The binder covers a mostly greasy patch on the target, where the ends of strands and helices meet two loops. The patch offers proline, isoleucine, phenylalanine and tryptophan side chains, with a few polar and acidic residues around its edge. The target is a DUF4440 domain-containing protein from Rhodospirillaceae bacterium, and the binder is a small helical protein of 91 residues. No lab measurement stands behind what follows: a structure prediction model supplies the structures, and its own scoring of the interface decides each effect.

Target sequence: MSERDAVLFCNDAFYAAFAGRDVDAMESLWAKVDDVSVIHPGWEPLFGRDAVIESWVGILSNENSPAIECRAARAVVRGESATVVCFEEIEGNFLVATNLFVKQDGAWRMTHHQAAPTSGRPSPEDQDQPPSIN

Starting binder sequence: MSRAERRFADFLEYLEREGPGAPKIFRALLRAMIREGFNSKELFERGKRYFGDEVDEEIIFLIGIFLLFSPEDELEEALRRMEQEEDEEER

Predicted starting complex, target first:
Amino acid sequence: MSERDAVLFCNDAFYAAFAGRDVDAMESLWAKVDDVSVIHPGWEPLFGRDAVIESWVGILSNENSPAIECRAARAVVRGESATVVCFEEIEGNFLVATNLFVKQDGAWRMTHHQAAPTSGRPSPEDQDQPPSIN
Amino acid sequence: MSRAERRFADFLEYLEREGPGAPKIFRALLRAMIREGFNSKELFERGKRYFGDEVDEEIIFLIGIFLLFSPEDELEEALRRMEQEEDEEER
């Protein structure tokens, strides 16, 4: 499995943990270091592992949390760091997300998540095309 | 003021700049979610149908996202305070 494929697998696991409201899986996905961060839609930035995990515990407790479909994910790997940009579809509207990962003890783990509303949409061609690397 | 209380207050202040209707819509959708059990689909569809003439669709979406990405205990506390304020205003 390429490093790009491994990062995309971890990105999929993040959305699966959200969909399952799986606090243990979500906590395991986040890097075990204190310099992690999150910007939930409509929130101020949170810094530090304890604050990040506490925020996920709270958000995943919401019984009305939306179904989110991750669309058009693109990964860029640079050594032991990686960035994934994707769309998050919620009831026909979109957020755009940036997910950052580092390789920790042989596994890719999340160090940052942020999502914000967008008027943009993924195109069908973006999902069918191989990644471009310059 | 707690971090959660500040987050809600800041969002309501933002909505006030959009017009007097937006904070009322926020309170209505919060009540619908917590008291009536509206899911995400119901929040967006009915918000647009019943309030779309008062604010832009983007504001309805922002309100929905704010509510859906809030911890449930914070939503319940915010609703409780809102209802207490309404009772005091009726006196």

On the target, the loop residues P41, G42 and W43 lie on one side of the patch and the loop from N62 to P66 on another. F18, G58 and I59 come from helices, and I90, N93, L95 and P117 from strands. In the starting design, the binder's helix 4 does most of the work. Its F61, I65 and F69 pack on the greasy residues, while the backbones of L67 and L68 hydrogen-bond to N62. Helix 1 adds R3, in a salt bridge with E44, and R7, against W43. Helix 2 adds M33, and helix 3 adds S40 and F44. This design is the first "current lead", and each round edits whichever design holds that place.

## Round 1: F44V

Which better describes the F44V variant: a stronger binder than the current lead, or a weaker one? A weaker one, by prediction, so the current lead stays. F44 sits on the binder's helix 3 and packs on the target's E91. V44 loses that packing and only grazes N93. The likely reason is size: valine is much smaller than phenylalanine and leaves E91 uncovered.

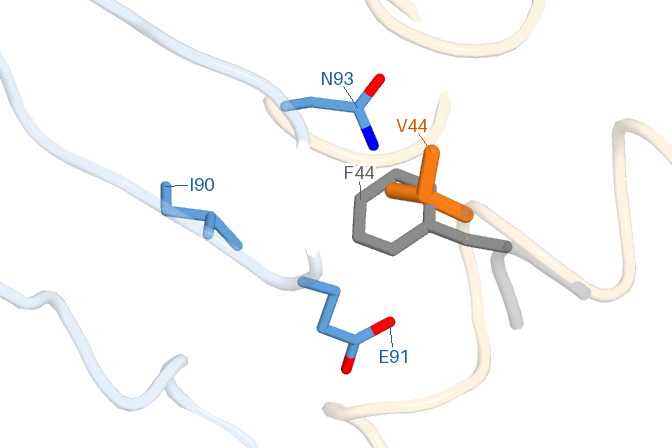
F44V up close, with the old side chain in gray, the new one in orange and the target's I90, E91 and N93 in blue. These views use one predicted model apiece and draw its polar contacts as dashes; the description keeps to bonds found in a majority of the models.

## Round 2: I65A

What verdict would you give I65A for binding the target? Neutral; predicted binding is flat, and the edit is not kept. I65, on helix 4, packs on the target's P41 and I90. A65 keeps only a light touch on P41, and the nearby L67 loses its backbone hydrogen bond to N62. Those losses would lead one to expect a drop, so the contacts don't explain the flat result.

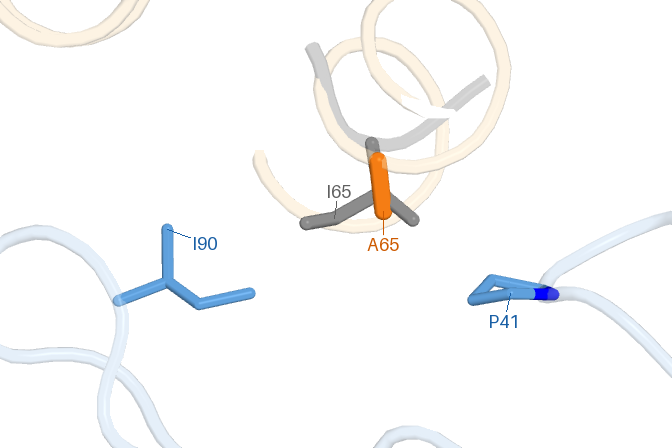
I65A up close, with the target's P41 and I90.

## Round 3: F38M, N39V and E72N

Do F38M, N39V and E72N together make this binder stickier to the target? No, far less sticky, according to the prediction, and the current lead stays. F38 and N39, in a loop, lightly touch the target's N64. E72, at helix 5, lightly touches G58, S61, N62 and E63. With all three edits, the model no longer places the binder with any confidence, so there are no new contacts to read. Nor can the round say which edit does the damage.

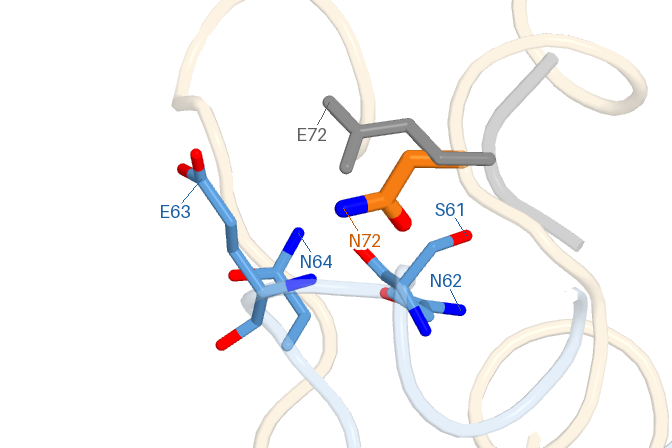
E72N up close, the variant laid onto the earlier design's pose, with the target's S61, N62, E63 and N64.

## Round 4: R3L

Does R3L confer improved recognition of the target? No; recognition is predicted to be unaffected, and the edit is set aside. R3, on helix 1, forms a salt bridge with the target's E44. L3 makes no steady contact, and the binder's acidic D10 now lies close to E44, like charge near like charge. Losing the salt bridge costs nothing visible, perhaps because an exposed charge pair at the rim adds little.

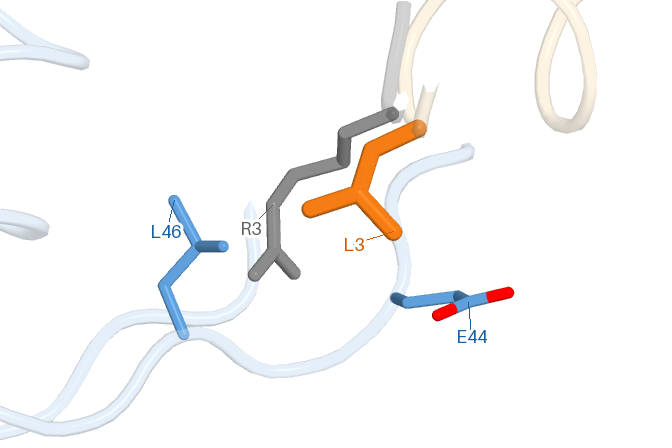
R3L up close, with the target's E44 and L46.

## Round 5: I65M

Thinking about I65M for the binder. Worth it? Not for binding; no change is expected, and the current lead stays. M65 packs on the target's P41 and I90, just as I65 does on helix 4. One neighbor shifts: L62 no longer packs on P117. Methionine is also greasy and of similar bulk, which probably lets it stand in for isoleucine here.

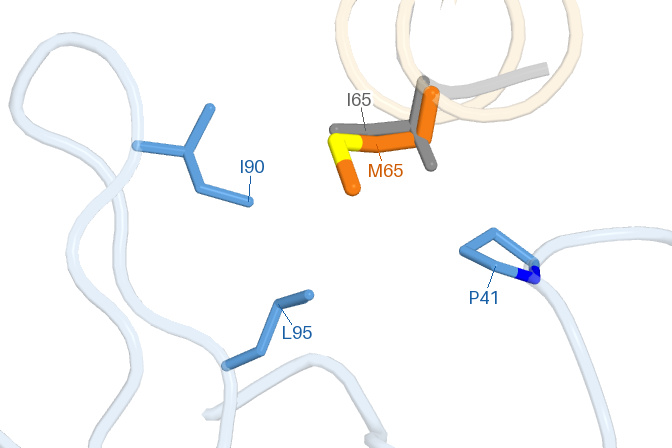
I65M up close, with the target's P41, I90 and L95.

## Round 6: F44L

Would one anticipate the F44L variant to bind the target less well than the current lead? No, comparable binding is anticipated, and the edit is not carried forward. L44 still packs on the target's E91 from helix 3, as F44 does. Set beside the valine of Round 1, this suggests that the position needs a greasy side chain long enough to cover E91, but not an aromatic ring.

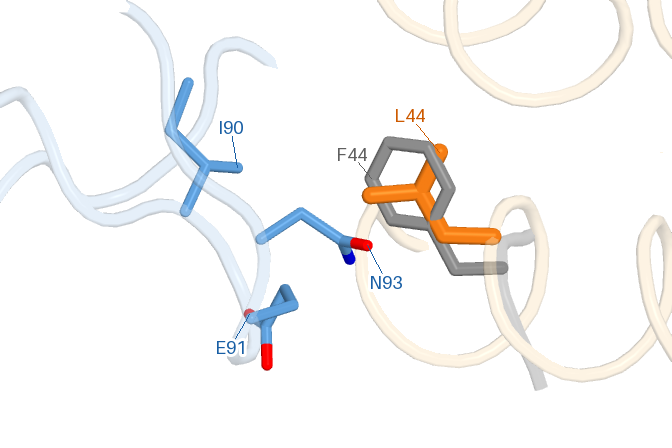
F44L up close, with the target's I90, E91 and N93.

## Round 7: F38L, S40T and L62D

Which better describes the variant with F38L, S40T and L62D: a stronger binder than the current lead, or a weaker one? Neither; it is predicted to bind equivalently, and the current lead stays. L38 lightly touches the target's N64, as F38 does. On helix 3, T40 still packs on P66, but it trades the hydrogen bond to E91 for one to the backbone of N64. On helix 4, D62 barely reaches P117, where L62 packs. An acid is a poor partner for proline, so a small loss there may be offset elsewhere, but the edits can't be separated.

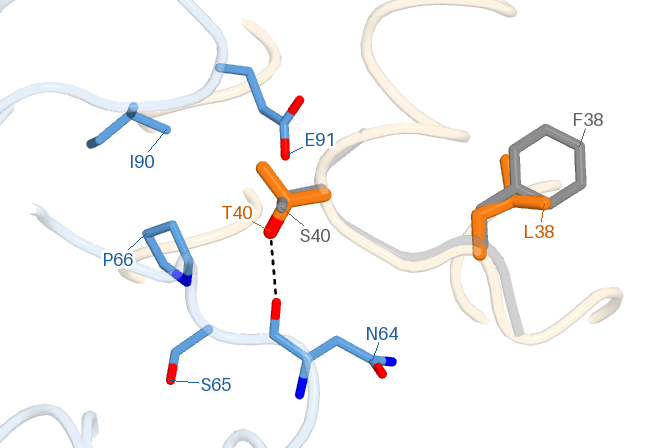
S40T and F38L up close, with the target's N64, S65, P66, I90 and E91.

## Round 8: P71R

What verdict would you give P71R for binding the target? Unfavourable; binding is predicted to go down, and the edit is dropped. P71 lies in the loop after helix 4 and packs on the target's W43 and G58. R71 keeps G58 but loses W43. F69 gains packing on I59, while L67 loses its backbone hydrogen bond to N62. A plausible reason is that a long, charged side chain replaces a compact, greasy one beside W43.

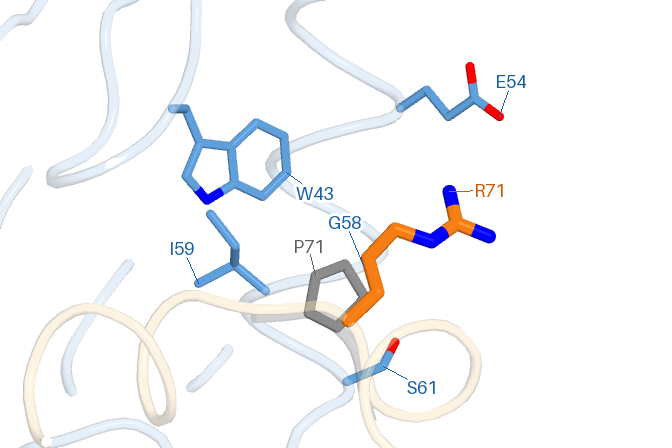
P71R up close, with the target's W43, E54, G58, I59 and S61.

## Round 9: S40A and F69M

Do S40A and F69M together make this binder stickier to the target? Yes, stickier, by prediction, and the pair becomes the current lead. S40, on helix 3, packs on the target's P66 and hydrogen-bonds to E91; A40 only brushes N64, P66 and E91. F69, on helix 4, packs on F18, P41, P66, I68 and I90, and its backbone hydrogen-bonds to W43. M69 packs on F18 and I59 instead, and L62 loses P117. The count of contacts falls, so it doesn't explain the gain, and neither edit can claim it alone.

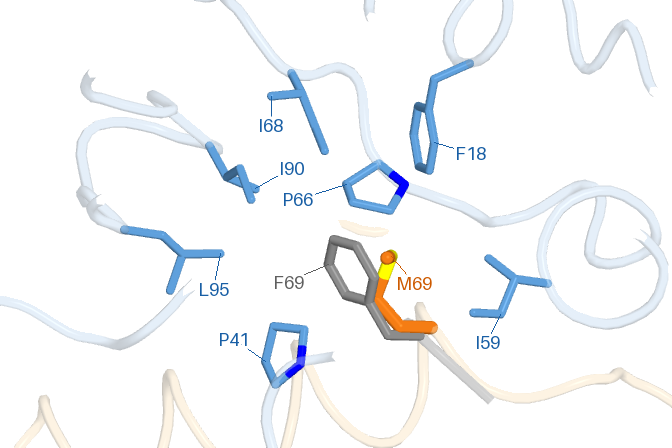
F69M up close, with the target's F18, P41, I59, P66, I68, I90 and L95.

## Round 10: F38Y and L62A

Do F38Y and L62A confer improved recognition of the target? No; recognition is predicted to be unaffected, and the current lead stays. Y38 grazes the target's N64 from its loop, as F38 does. L62, on helix 4, has only a light touch on P117 in this lead, and A62 has no steady contact at all. Elsewhere, M69 gains a backbone hydrogen bond to W43 and F61 loses I90. Since L62 contributes so little here, trimming it may have little to take away.

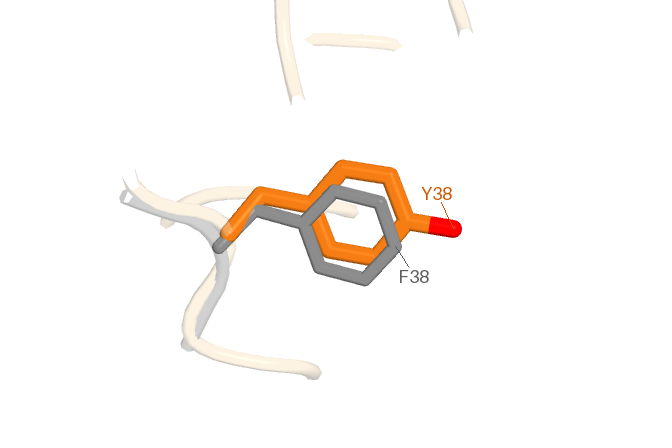
F38Y up close, where no target residue is close enough to be drawn.

## Round 11: L62F

Thinking about L62F for the binder. Worth it? Probably, yes. A gain in binding is predicted, and F62 joins the current lead. From helix 4, L62 only grazes the target's P117. F62 packs on P41, G42 and P117. This is a single edit, so the gain belongs to it. The likely reason is size: the larger, greasy ring reaches target surface that leucine leaves bare.

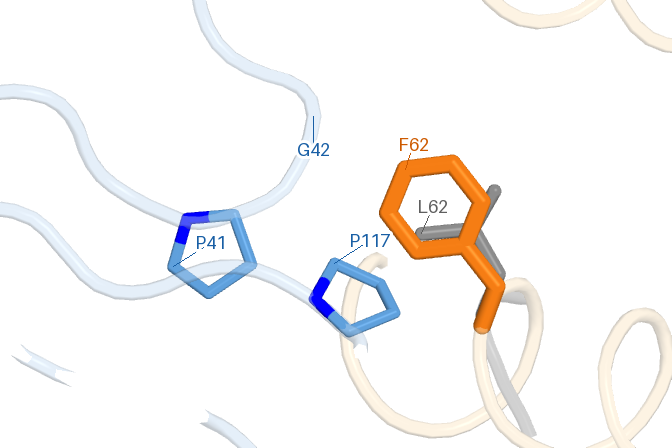
L62F up close, with the target's P41, G42 and P117.

## Round 12: N39T, L67Y and M69W

Would one anticipate the variant with N39T, L67Y and M69W to bind the target less well than the current lead? Yes, binding is predicted to be much weaker, and the current lead stays. T39, in the loop, loses a faint touch on the target's N64. Y67, on helix 4, has a backbone hydrogen bond to N62. W69, also on helix 4, packs on far more than M69 does, including P41, I68, I90 and L95. Yet F62 loses P41 and G42, and I65 loses I90. Tryptophan's bulk may crowd these neighbors, though three edits came together and none can be blamed alone.

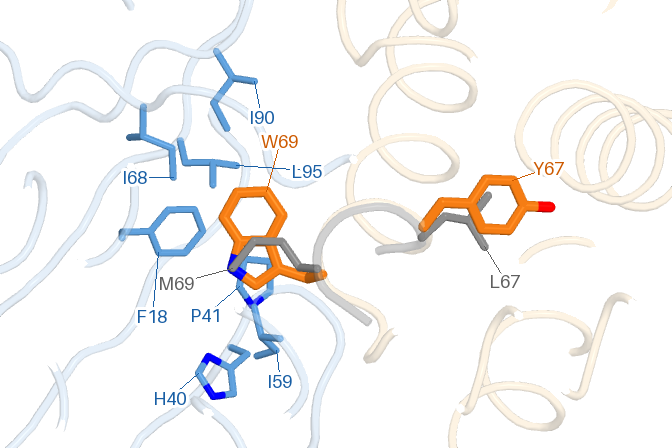
M69W and L67Y up close, with the target's F18, H40, P41, I59, I68, I90 and L95.

## Round 13: M33S

Which better describes the M33S variant: a stronger binder than the current lead, or a weaker one? A much weaker one, by prediction, so M33 stays. M33 sits on helix 2 and packs on the target's N64. S33 makes no steady contact, the whole binder shifts its predicted pose, and M69 loses F18. Serine is small and polar, so it probably can't replace the bulk that methionine sets against N64.

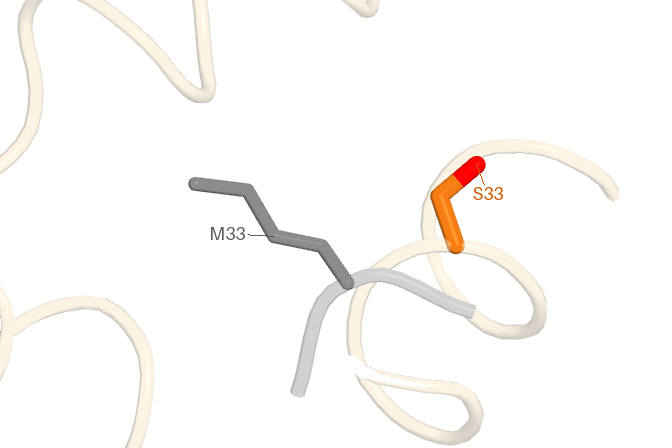
M33S up close, the old binder laid onto the new pose, where no target residue is close enough to be drawn.

## Round 14: R3A, F38K and E72Q

What verdict would you give R3A, F38K and E72Q together for binding the target? Favourable; binding is predicted to go up, and all three enter the current lead. A3, on helix 1, gives up only a light touch on the target's E44 and L46. K38, in its loop, gains a backbone hydrogen bond to N64. Q72, at helix 5, gains a backbone hydrogen bond to S61, while its side chain bonds to the backbone of E63 and packs there. Glutamine keeps glutamate's length without its negative charge, which may suit a spot beside E63. The shorter N72 of Round 3 is uncharged too, so removing the charge may not be enough. Credit for the gain is shared.

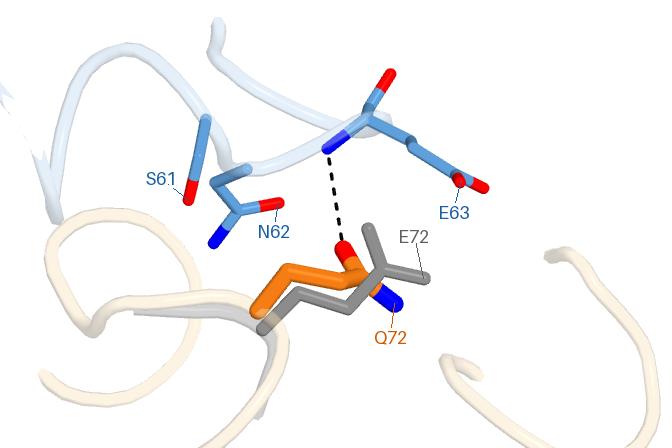
E72Q up close, with the target's S61, N62 and E63.

## Round 15: F44V and E77A

Do F44V and E77A together make this binder stickier to the target? No, less sticky, the prediction says, and the current lead stays. V44, on helix 3, again loses the packing on the target's E91 and only brushes N93. E77, on helix 5, has no steady contact before or after its edit. K48 gains a hydrogen bond to N93 and F61 gains I90, but neither rescues the design. The drop matches F44V alone in Round 1, where valine's small size is the likely fault, though E77A isn't tested separately.

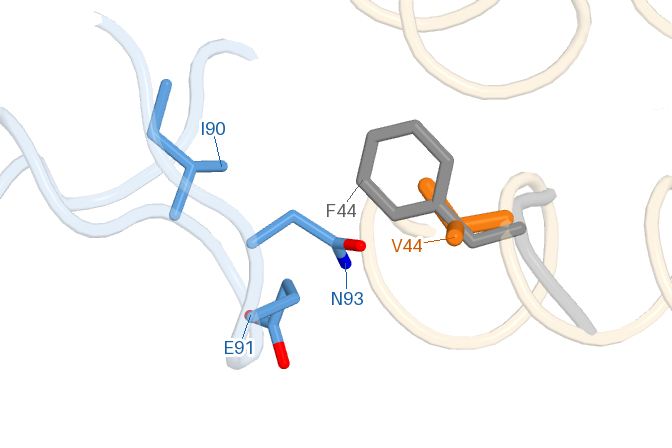
F44V up close in this later design, with the target's I90, E91 and N93.

## Round 16: Y50L, I65A and M69A

Do Y50L, I65A and M69A confer improved recognition of the target? No, recognition is predicted to worsen, and the current lead stays. Residue 50, on helix 3, has no steady contact either way. On helix 4, I65 packs on the target's P41, I90 and L95, while A65 only grazes P41. M69 packs on F18 and I59; A69 loses both, packs on P41 and keeps its backbone hydrogen bond to W43. Two smaller side chains probably leave the greasy patch underfilled. I65A alone is neutral in Round 2, so the drop can't simply be laid on it.

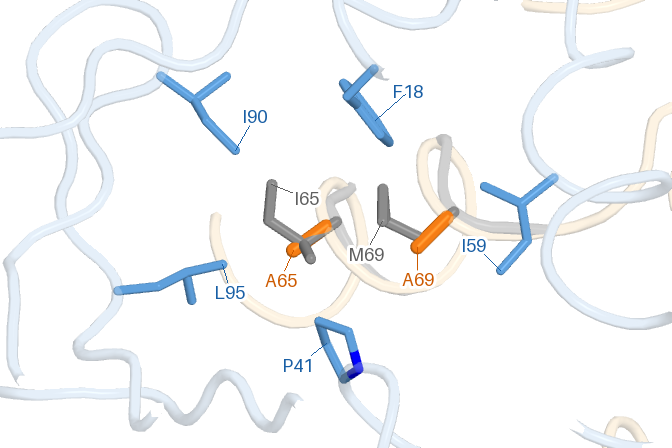
M69A and I65A up close, with the target's F18, P41, I59, I90 and L95.

## Round 17: E58V

Thinking about E58V for the binder. Worth it? Probably not; binding is predicted to fall, and the current lead stays. E58, on helix 4, has no steady contact with the target. V58 lightly touches P117, and F61 gains packing there. Nothing in these contacts accounts for the loss.

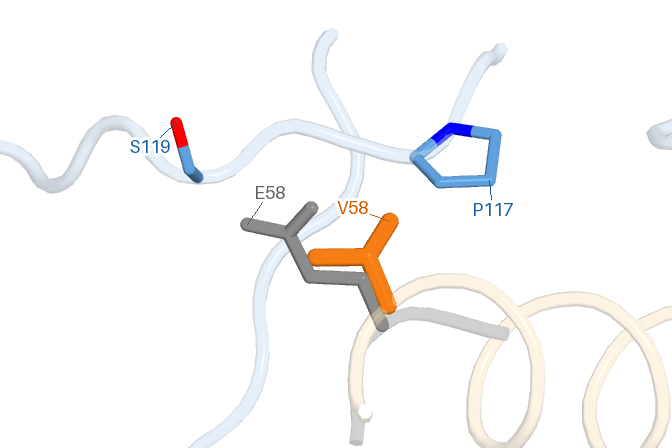
E58V up close, with the target's P117 and S119.

## The design that leads

The best design is the one from Round 14. It carries R3A, F38K, S40A, L62F, F69M and E72Q, and it is predicted to bind far better than the starting design, with a confidently modelled interface.

Final binder sequence: MSAAERRFADFLEYLEREGPGAPKIFRALLRAMIREGKNAKELFERGKRYFGDEVDEEIIFFIGIFLLMSPQDELEEALRRMEQEEDEEER

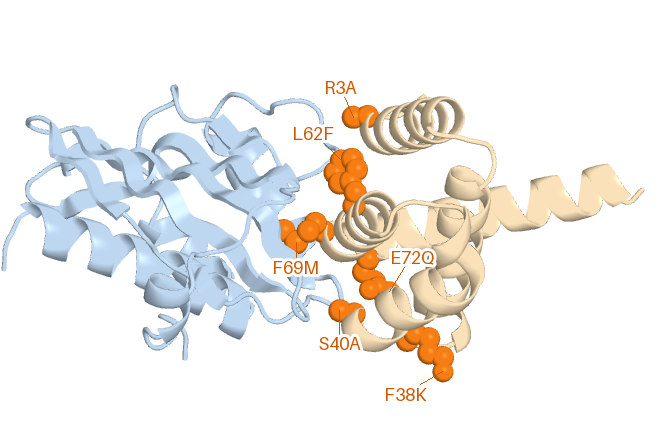
The whole final complex, with the target in pale blue, the binder in pale orange and the side chains that differ from the start as orange spheres.

## What this target wants from a binder

The predictions favor a binder whose helix 4 fills the greasy patch. Position 62 wants a large aromatic side chain: phenylalanine covers P41, G42 and P117, and it is the one gain here that a single edit earns. Position 65 accepts isoleucine or methionine. Alanine there is harmless alone but part of a losing set later, so bulk is the safer choice. At position 69, methionine belongs to a winning pair, while tryptophan and alanine each appear in losing sets. A medium-sized greasy side chain looks best, with some doubt.

Around this core, position 44 needs a greasy side chain long enough to cover E91: phenylalanine and leucine serve, valine doesn't. Position 33 needs methionine's bulk against N64 rather than a small polar serine. Position 71 favors proline beside W43 over a charged arginine. The backbone hydrogen bonds from 67 and 68 to N62 recur in the best design, though losing the one from 67 isn't always costly.

At the edge, glutamine at 72 fits well beside S61 and E63, as part of a winning set. The salt bridge from R3 to E44 appears dispensable. Alanine at 40 also sits in a winning pair, which suggests that the serine's hydrogen bond to E91 isn't essential.

What to avoid, then, is shrinking the side chains at 33 and 44, placing a charge against W43, and judging an edit by its number of contacts. The tryptophan set gains many and is still predicted to fail, and E58V is predicted to hurt from a position that barely meets the target.